# Substitutions in a minibinder against an AlpA family transcriptional regulator

The target is an AlpA family transcriptional regulator.

Target sequence: MERLLTIRDVEQLTGFKKSSVYSFIEAGDFPKPIKIGRSSRWPSGDISDWIHETIQRGRAADLTKEVV

Starting minibinder: SNADDAADDEKLVRMAIRHVRTVARTGSREAHRRAILILDILGDDFSDENARRLHRAALEAIRAGDPKALSYLRRLFEVIRAQQ

Computed backbone of the complex, before any changes:
């Protein structure tokens, strides 16, 4: 089921602090929140996709080192 | 830890102050957008009622282009620091 996550939810799911999340967004490396009224929320699918992609990038980097 | 969380919040408020000052000096749309994003990421779930009130006031002032935004942010910084 899709959820609209708070920044606290994002911190708990990713293990990153608010300032790191801000830095990732500015670097284009993290999903931007959506606006719901005055609140900012992250769709849970966006966070799940980011985690999955980050894991795949880490594993791909390890495979590149092993090919050498 | 609560001390690490407060330090992280202080870091973000300091960054927001810099961006709001840039908006006041230059009218930068990018600095304005960044200040809003920082306040959105900070959230409004501070346990201290004064911090929650100041966060809301700061965000509203930034959105409105109200110069009081700096005053609210400085006060928010001090409230967060006092909680350590």

All structures and outcomes here come from computer prediction, with no binding measured.

## 1. Leu42Lys

The binder's Leu42, in helix 2, makes a backbone hydrogen bond to target Lys18. With lysine here, computed binding goes down sharply. The new side chain lies against Lys18, pairing like charges, and binder Leu12 loses contact with target Tyr22. Giving up a hydrophobic side chain probably hurts, and repulsion may add to the cost.

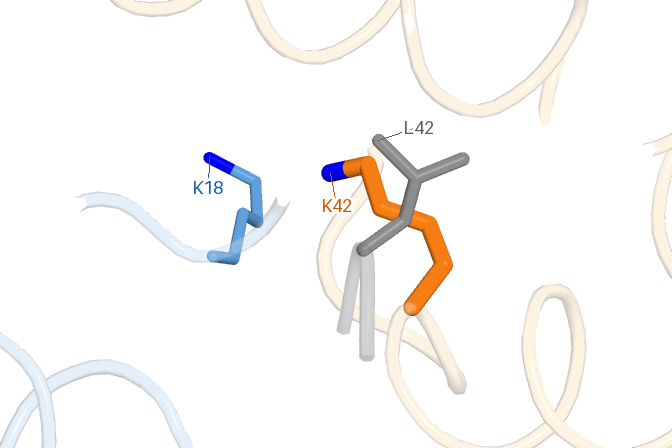
Leu42Lys beside target Lys18, with the old side chain gray, the new one orange and target residues blue. Here and below, any dashes link polar atoms that lie close in one sampled model; some don't hold up in repeat predictions, and the text doesn't count them.

## 2. Glu30Lys

Glu30, in binder helix 2, sits near another negative charge, target Glu26. Reversing its charge leaves predicted binding about level. Lys30 finds no steady partner, and binder Arg33 loses its salt bridge to Glu26, perhaps cancelling any relief from repulsion.

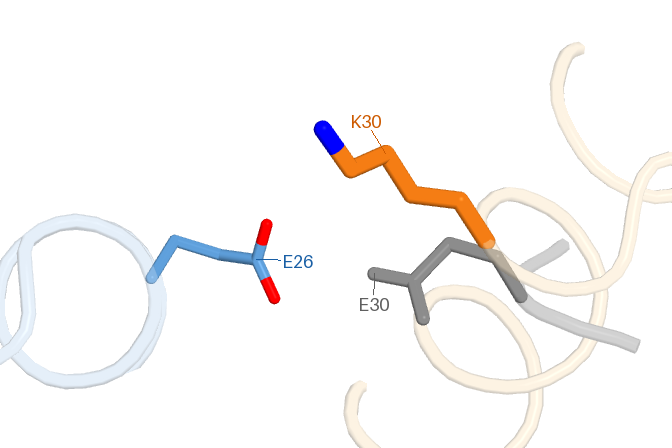
Glu30Lys with target Glu26.

## 3. Asp8Arg

In binder helix 1, Asp8 lies near target Glu11, rests on Lys17 and Ser19, and hydrogen-bonds to Ser19 and the backbone of Lys18 and Ser19. This candidate is expected to be a much weaker binder. It has no reliable docked arrangement. Aspartate probably caps the start of a target helix by accepting backbone hydrogen bonds, which arginine's side chain cannot do.

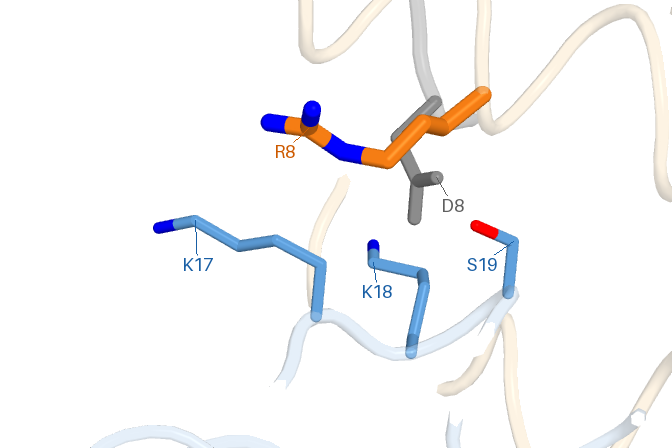
Asp8Arg with target Lys17, Lys18 and Ser19.

## 4. Asp45Tyr

The binder's loop residue Asp45 lies against target Arg8 and forms a salt bridge with it. Computed binding hardly moves with tyrosine. The ring meets target Thr6, Ile7 and Arg8 and hydrogen-bonds to Arg41, which may just offset the lost bridge.

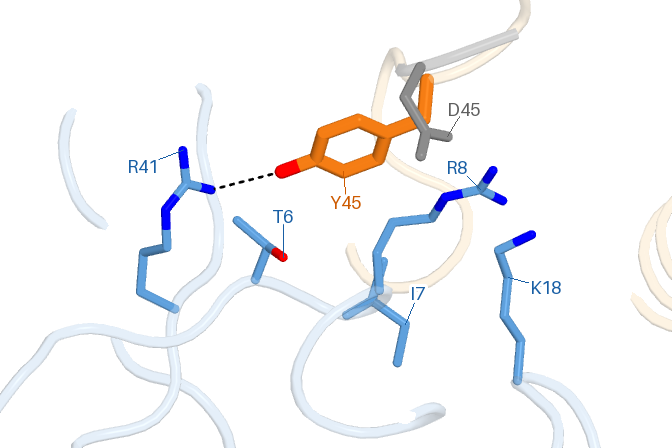
Asp45Tyr with target Thr6, Ile7, Arg8, Lys18 and Arg41.

## 5. Met15Leu

Met15, in binder helix 1, rests against target Tyr22. The leucine version is predicted to bind better and becomes the incumbent. Leu15 touches the same ring, so no new partner explains the gain. A less flexible hydrophobic side chain may simply settle there more readily.

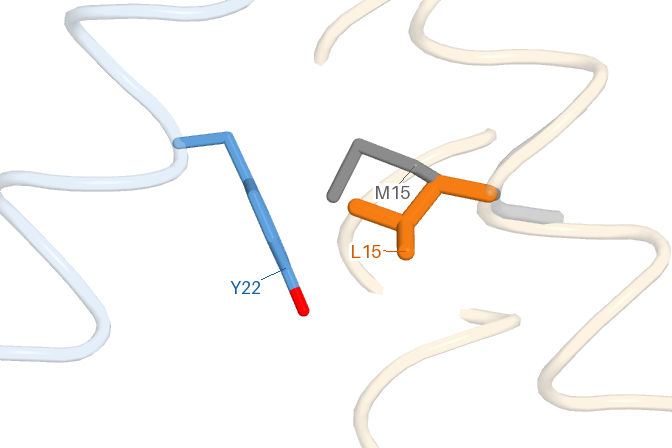
Met15Leu with target Tyr22.

## 6. Arg56Lys

Arg56, in binder helix 3, lies against target Arg38 despite their matching charges. The candidate scores about level with the incumbent in the prediction. Binder Glu60 gains a salt bridge to Arg38, but Lys56 keeps a positive charge nearby, so the balance probably changes little.

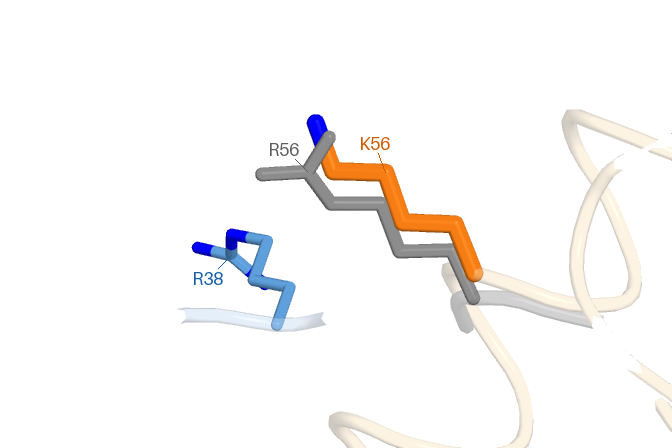
Arg56Lys with target Arg38.

## 7. Ile41Asp

From binder helix 2, Ile41 contacts target Ile7, Lys18 and Tyr22. Aspartate sends computed binding far down. The binder shifts, Asp41 hydrogen-bonds to target Tyr22 and Ser40, and binder Leu15 comes off Tyr22. Those polar bonds seem a poor exchange for a well-fitted nonpolar side chain.

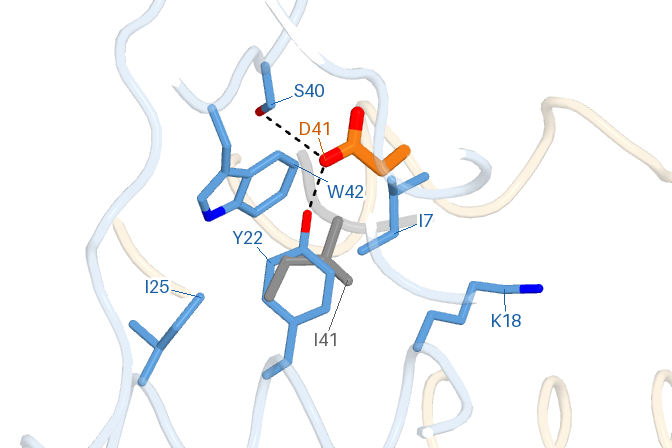
Ile41Asp with target Ile7, Lys18, Tyr22, Ile25, Ser40 and Trp42.

## 8. Asp44Tyr

Asp44, in a binder loop, only grazes target Ser39. The tyrosine candidate is expected to be a weaker binder. Tyr44 lies on target Arg38, and binder Asp45 gains a salt bridge to target Lys18, so the contacts do not explain the drop. A small acid may suit this basic neighborhood better.

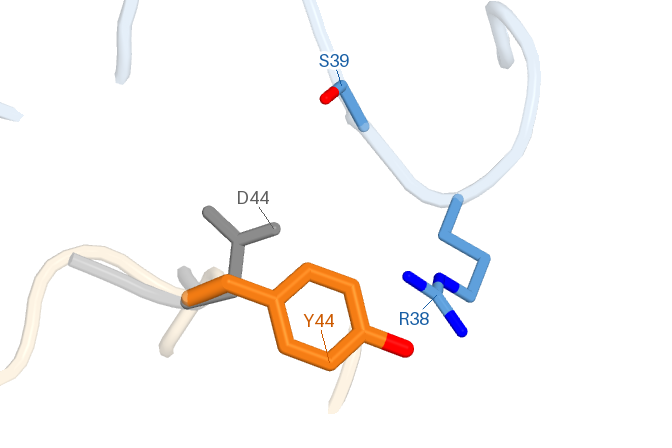
Asp44Tyr with target Arg38 and Ser39.

## 9. Asp4Tyr

Early in binder helix 1, Asp4 just brushes target Lys17. Predicted binding is essentially unchanged by tyrosine. Tyr4 makes no lasting target contact, suggesting a peripheral position.

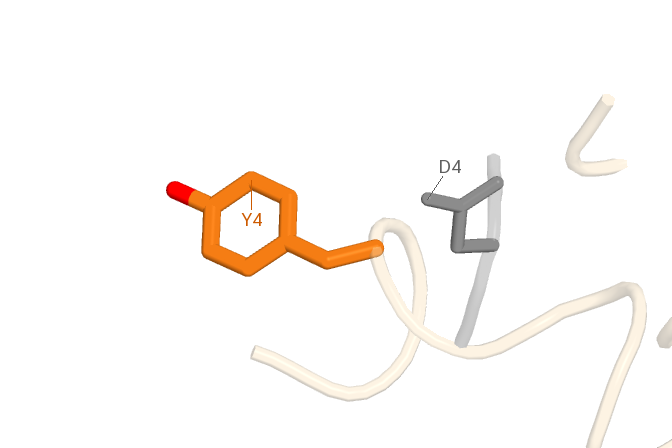
Asp4Tyr, with the old binder overlaid on the new pose and no target residue close enough to draw.

## 10. Leu12Thr

Leu12, in binder helix 1, nestles against target Lys18, Ser19 and Tyr22. The threonine version is predicted to bind worse. Thr12 scarcely reaches Lys18 and Ser19 and misses Tyr22. Binder His19 gains a hydrogen bond to that tyrosine, apparently too little to replace leucine's nonpolar reach.

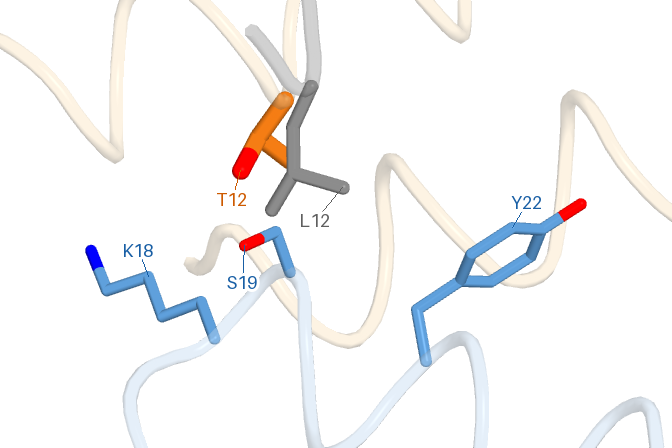
Leu12Thr with target Lys18, Ser19 and Tyr22.

## 11. Leu42Glu

The incumbent still has Leu42, with its backbone hydrogen bond to target Lys18. With glutamate, computed binding goes down steeply. Glu42 does form a salt bridge to Lys18. Since both charges fare badly here, the position probably needs hydrophobic character more than charge pairing.

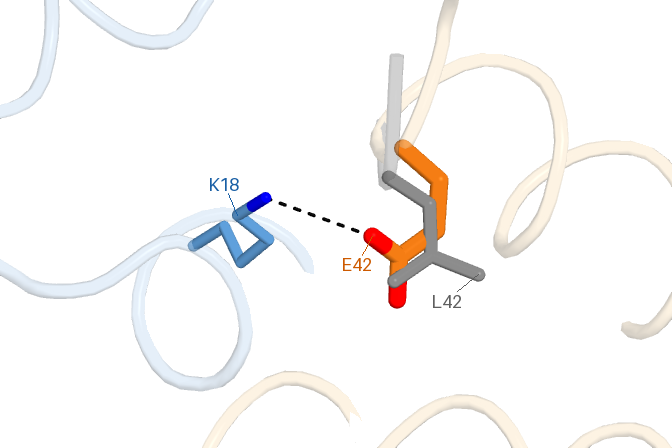
Leu42Glu with target Lys18.

## 12. Glu49Asp

Glu49, in binder helix 3, has no regular target partner. Shortening it leaves expected binding much the same. Asp49 has no partner either and keeps the charge, so the interface probably feels little difference.

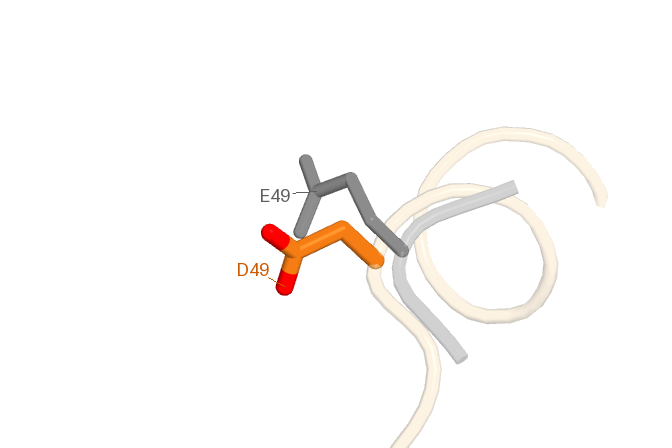
Glu49Asp, with no target residue near enough to show.

## 13. Leu42Phe

This substitution puts an aromatic ring in place of binder Leu42, whose backbone hydrogen-bonds to target Lys18. The candidate is expected to be a stronger binder and becomes the incumbent, keeping Leu15. Phe42 lies against Lys18, while binder His19, Leu37 and Asp40 gain contacts with target Tyr22, Glu26 and the Ser40 backbone or side chain region, respectively. The uncharged ring plausibly covers lysine's hydrocarbon stem and helps seat the binder.

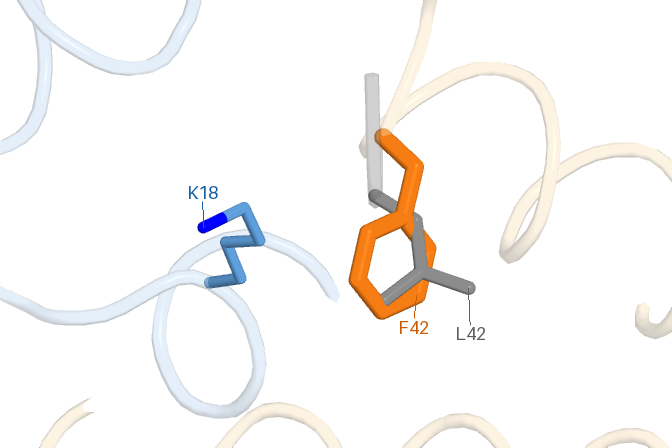
Leu42Phe with target Lys18.

## 14. Ile41Leu

In the new incumbent, Ile41 touches target Ile7, Lys18, Val21, Tyr22 and Ile25. Swapping in its isomer makes computed binding go down. Leu41 keeps only Tyr22 of those partners and picks up Trp42, while binder His19 loses its hydrogen bond to Tyr22. The pocket seems to select for isoleucine's shape as well as its hydrophobicity.

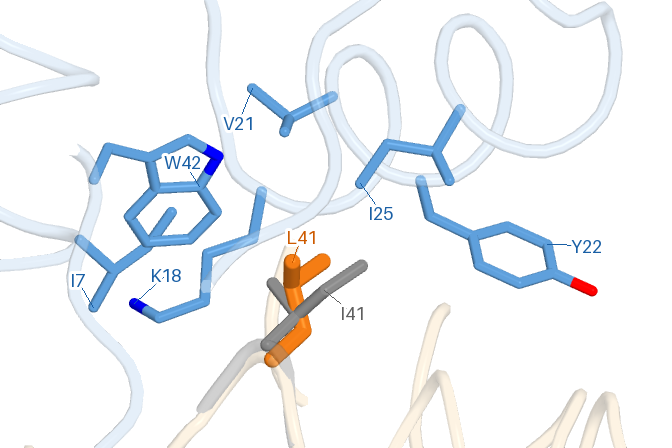
Ile41Leu with target Ile7, Lys18, Val21, Tyr22, Ile25 and Trp42.

## 15. Arg18Ser

The binder's Arg18, in helix 1, makes no consistent target contact. Serine is predicted to bind about equally well. It also stays clear of the target, which probably explains the tolerance.

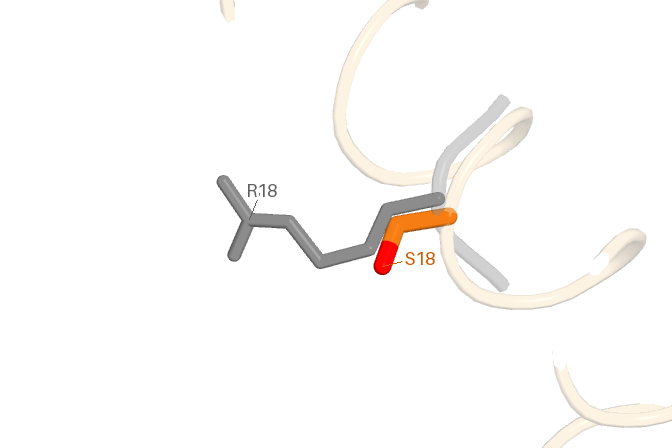
Arg18Ser, with no target residue within drawing range.

## 16. Ala16Ile

Ala16, also in binder helix 1, has no steady contact with the target. The isoleucine candidate scores below the incumbent in the prediction. Ile16 gains no partner, while binder His19 and Leu37 lose their contacts with target Tyr22 and Glu26, respectively. Extra bulk may disturb how the binder's helices fit together.

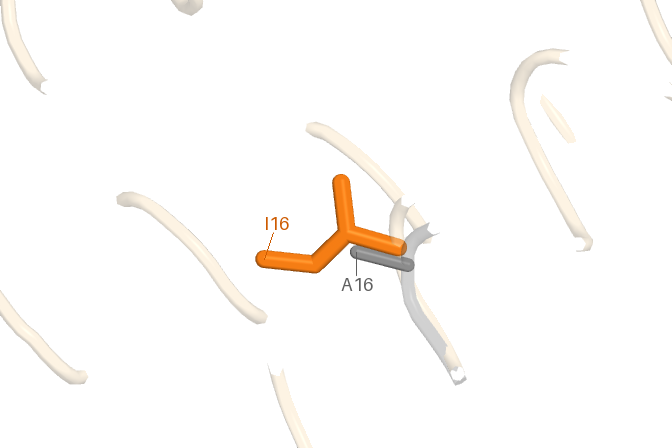
Ala16Ile, with no target residue close enough to appear.

## 17. Gln83Lys

Gln83, near the end of binder helix 4, does not engage the target. Computed binding holds roughly steady with lysine. Lys83 makes no stable contact either, so the added charge is probably too remote to matter.

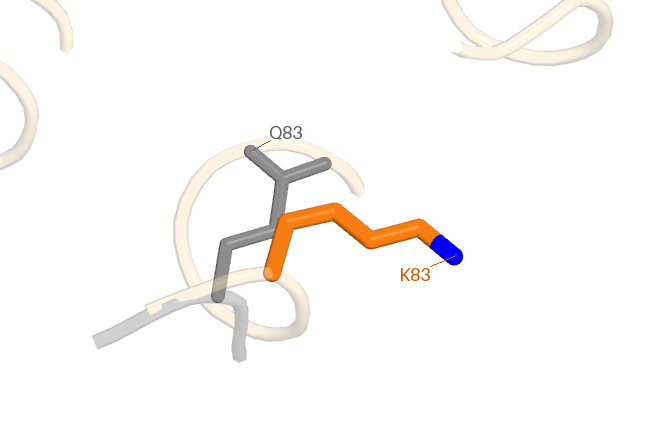
Gln83Lys, with no target residue near enough to draw.

## 18. Arg56Lys

This substitution returns in the Phe42 background, where binder Arg56 still lies against the similarly charged target Arg38. Expected binding is again about unchanged. Lys56 also rests on Arg38, suggesting the two basic residues are interchangeable here.

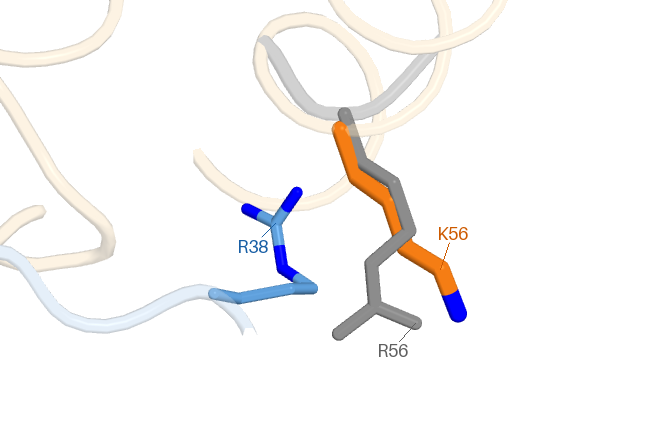
Arg56Lys with target Arg38.

## 19. Ala51Leu

Ala51, in binder helix 3, has no persistent target contact. With leucine, the design is predicted to bind worse. Leu51 reaches no target partner, but the interface rearranges. Binder Ile41 and Phe42 gain contacts, while Leu37 leaves target Ile25 and Glu26, and binder His19 loses target Tyr22. The larger side chain may nudge the binder's helices out of position.

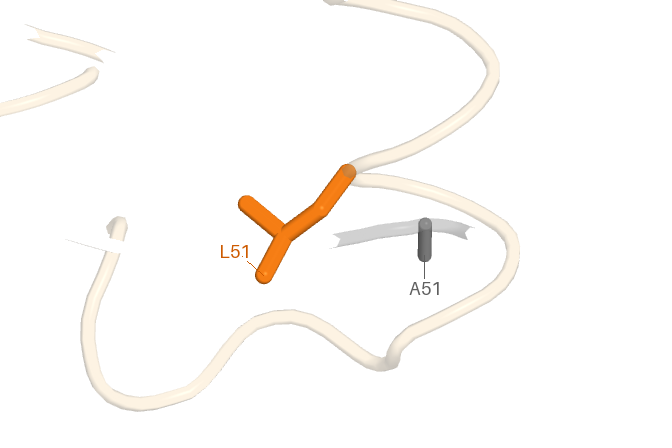
Ala51Leu, with the old binder superimposed on the new pose and no target residue close enough to show.

## What the predictions favor for this target

The best design overall is candidate 13, carrying Met15Leu and Leu42Phe. It is predicted to bind better than the starting design, with a confidently modelled interface.

Final sequence: SNADDAADDEKLVRLAIRHVRTVARTGSREAHRRAILILDIFGDDFSDENARRLHRAALEAIRAGDPKALSYLRRLFEVIRAQQ

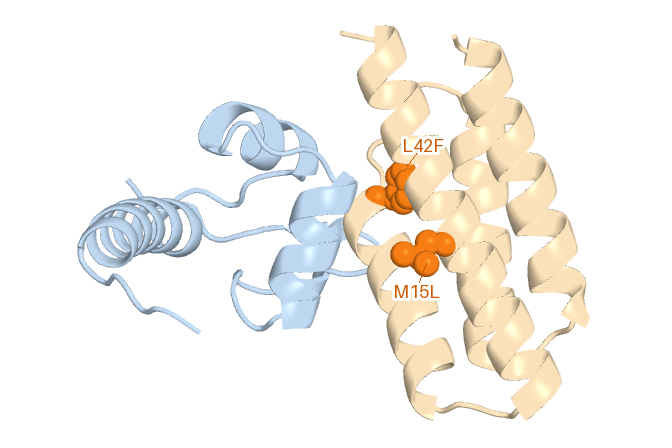
The final complex, with the target pale blue, the binder pale orange and the side chains that differ from the start as orange spheres.

The predictions favor a closely fitted hydrophobic center around target Lys18 and Tyr22. On the binder, that means leucines at 12 and 15 against Tyr22, phenylalanine at 42 against Lys18, and isoleucine at 41 reaching toward Ile7, Val21 and Ile25.

Beside this center, they favor binder Asp8 for its hydrogen bonds to the target backbone at Lys18 and Ser19. Binder Asp44, which in the final model meets target Ser39 and Arg41, is preferred to tyrosine. Salt bridges from binder Asp5, Asp9, Arg34 and Asp40 reach target Lys17, Lys18, Glu26 and Lys35, respectively, though no candidate tests those positions directly.

Binder positions 4, 18, 30, 45, 49, 56 and 83 tolerate the substitutions tried, without predicted gain. The changes to avoid are a charge at 42, aspartate or even leucine at 41, arginine at 8, a short polar residue at 12, and bulky replacements for the alanines at 16 and 51.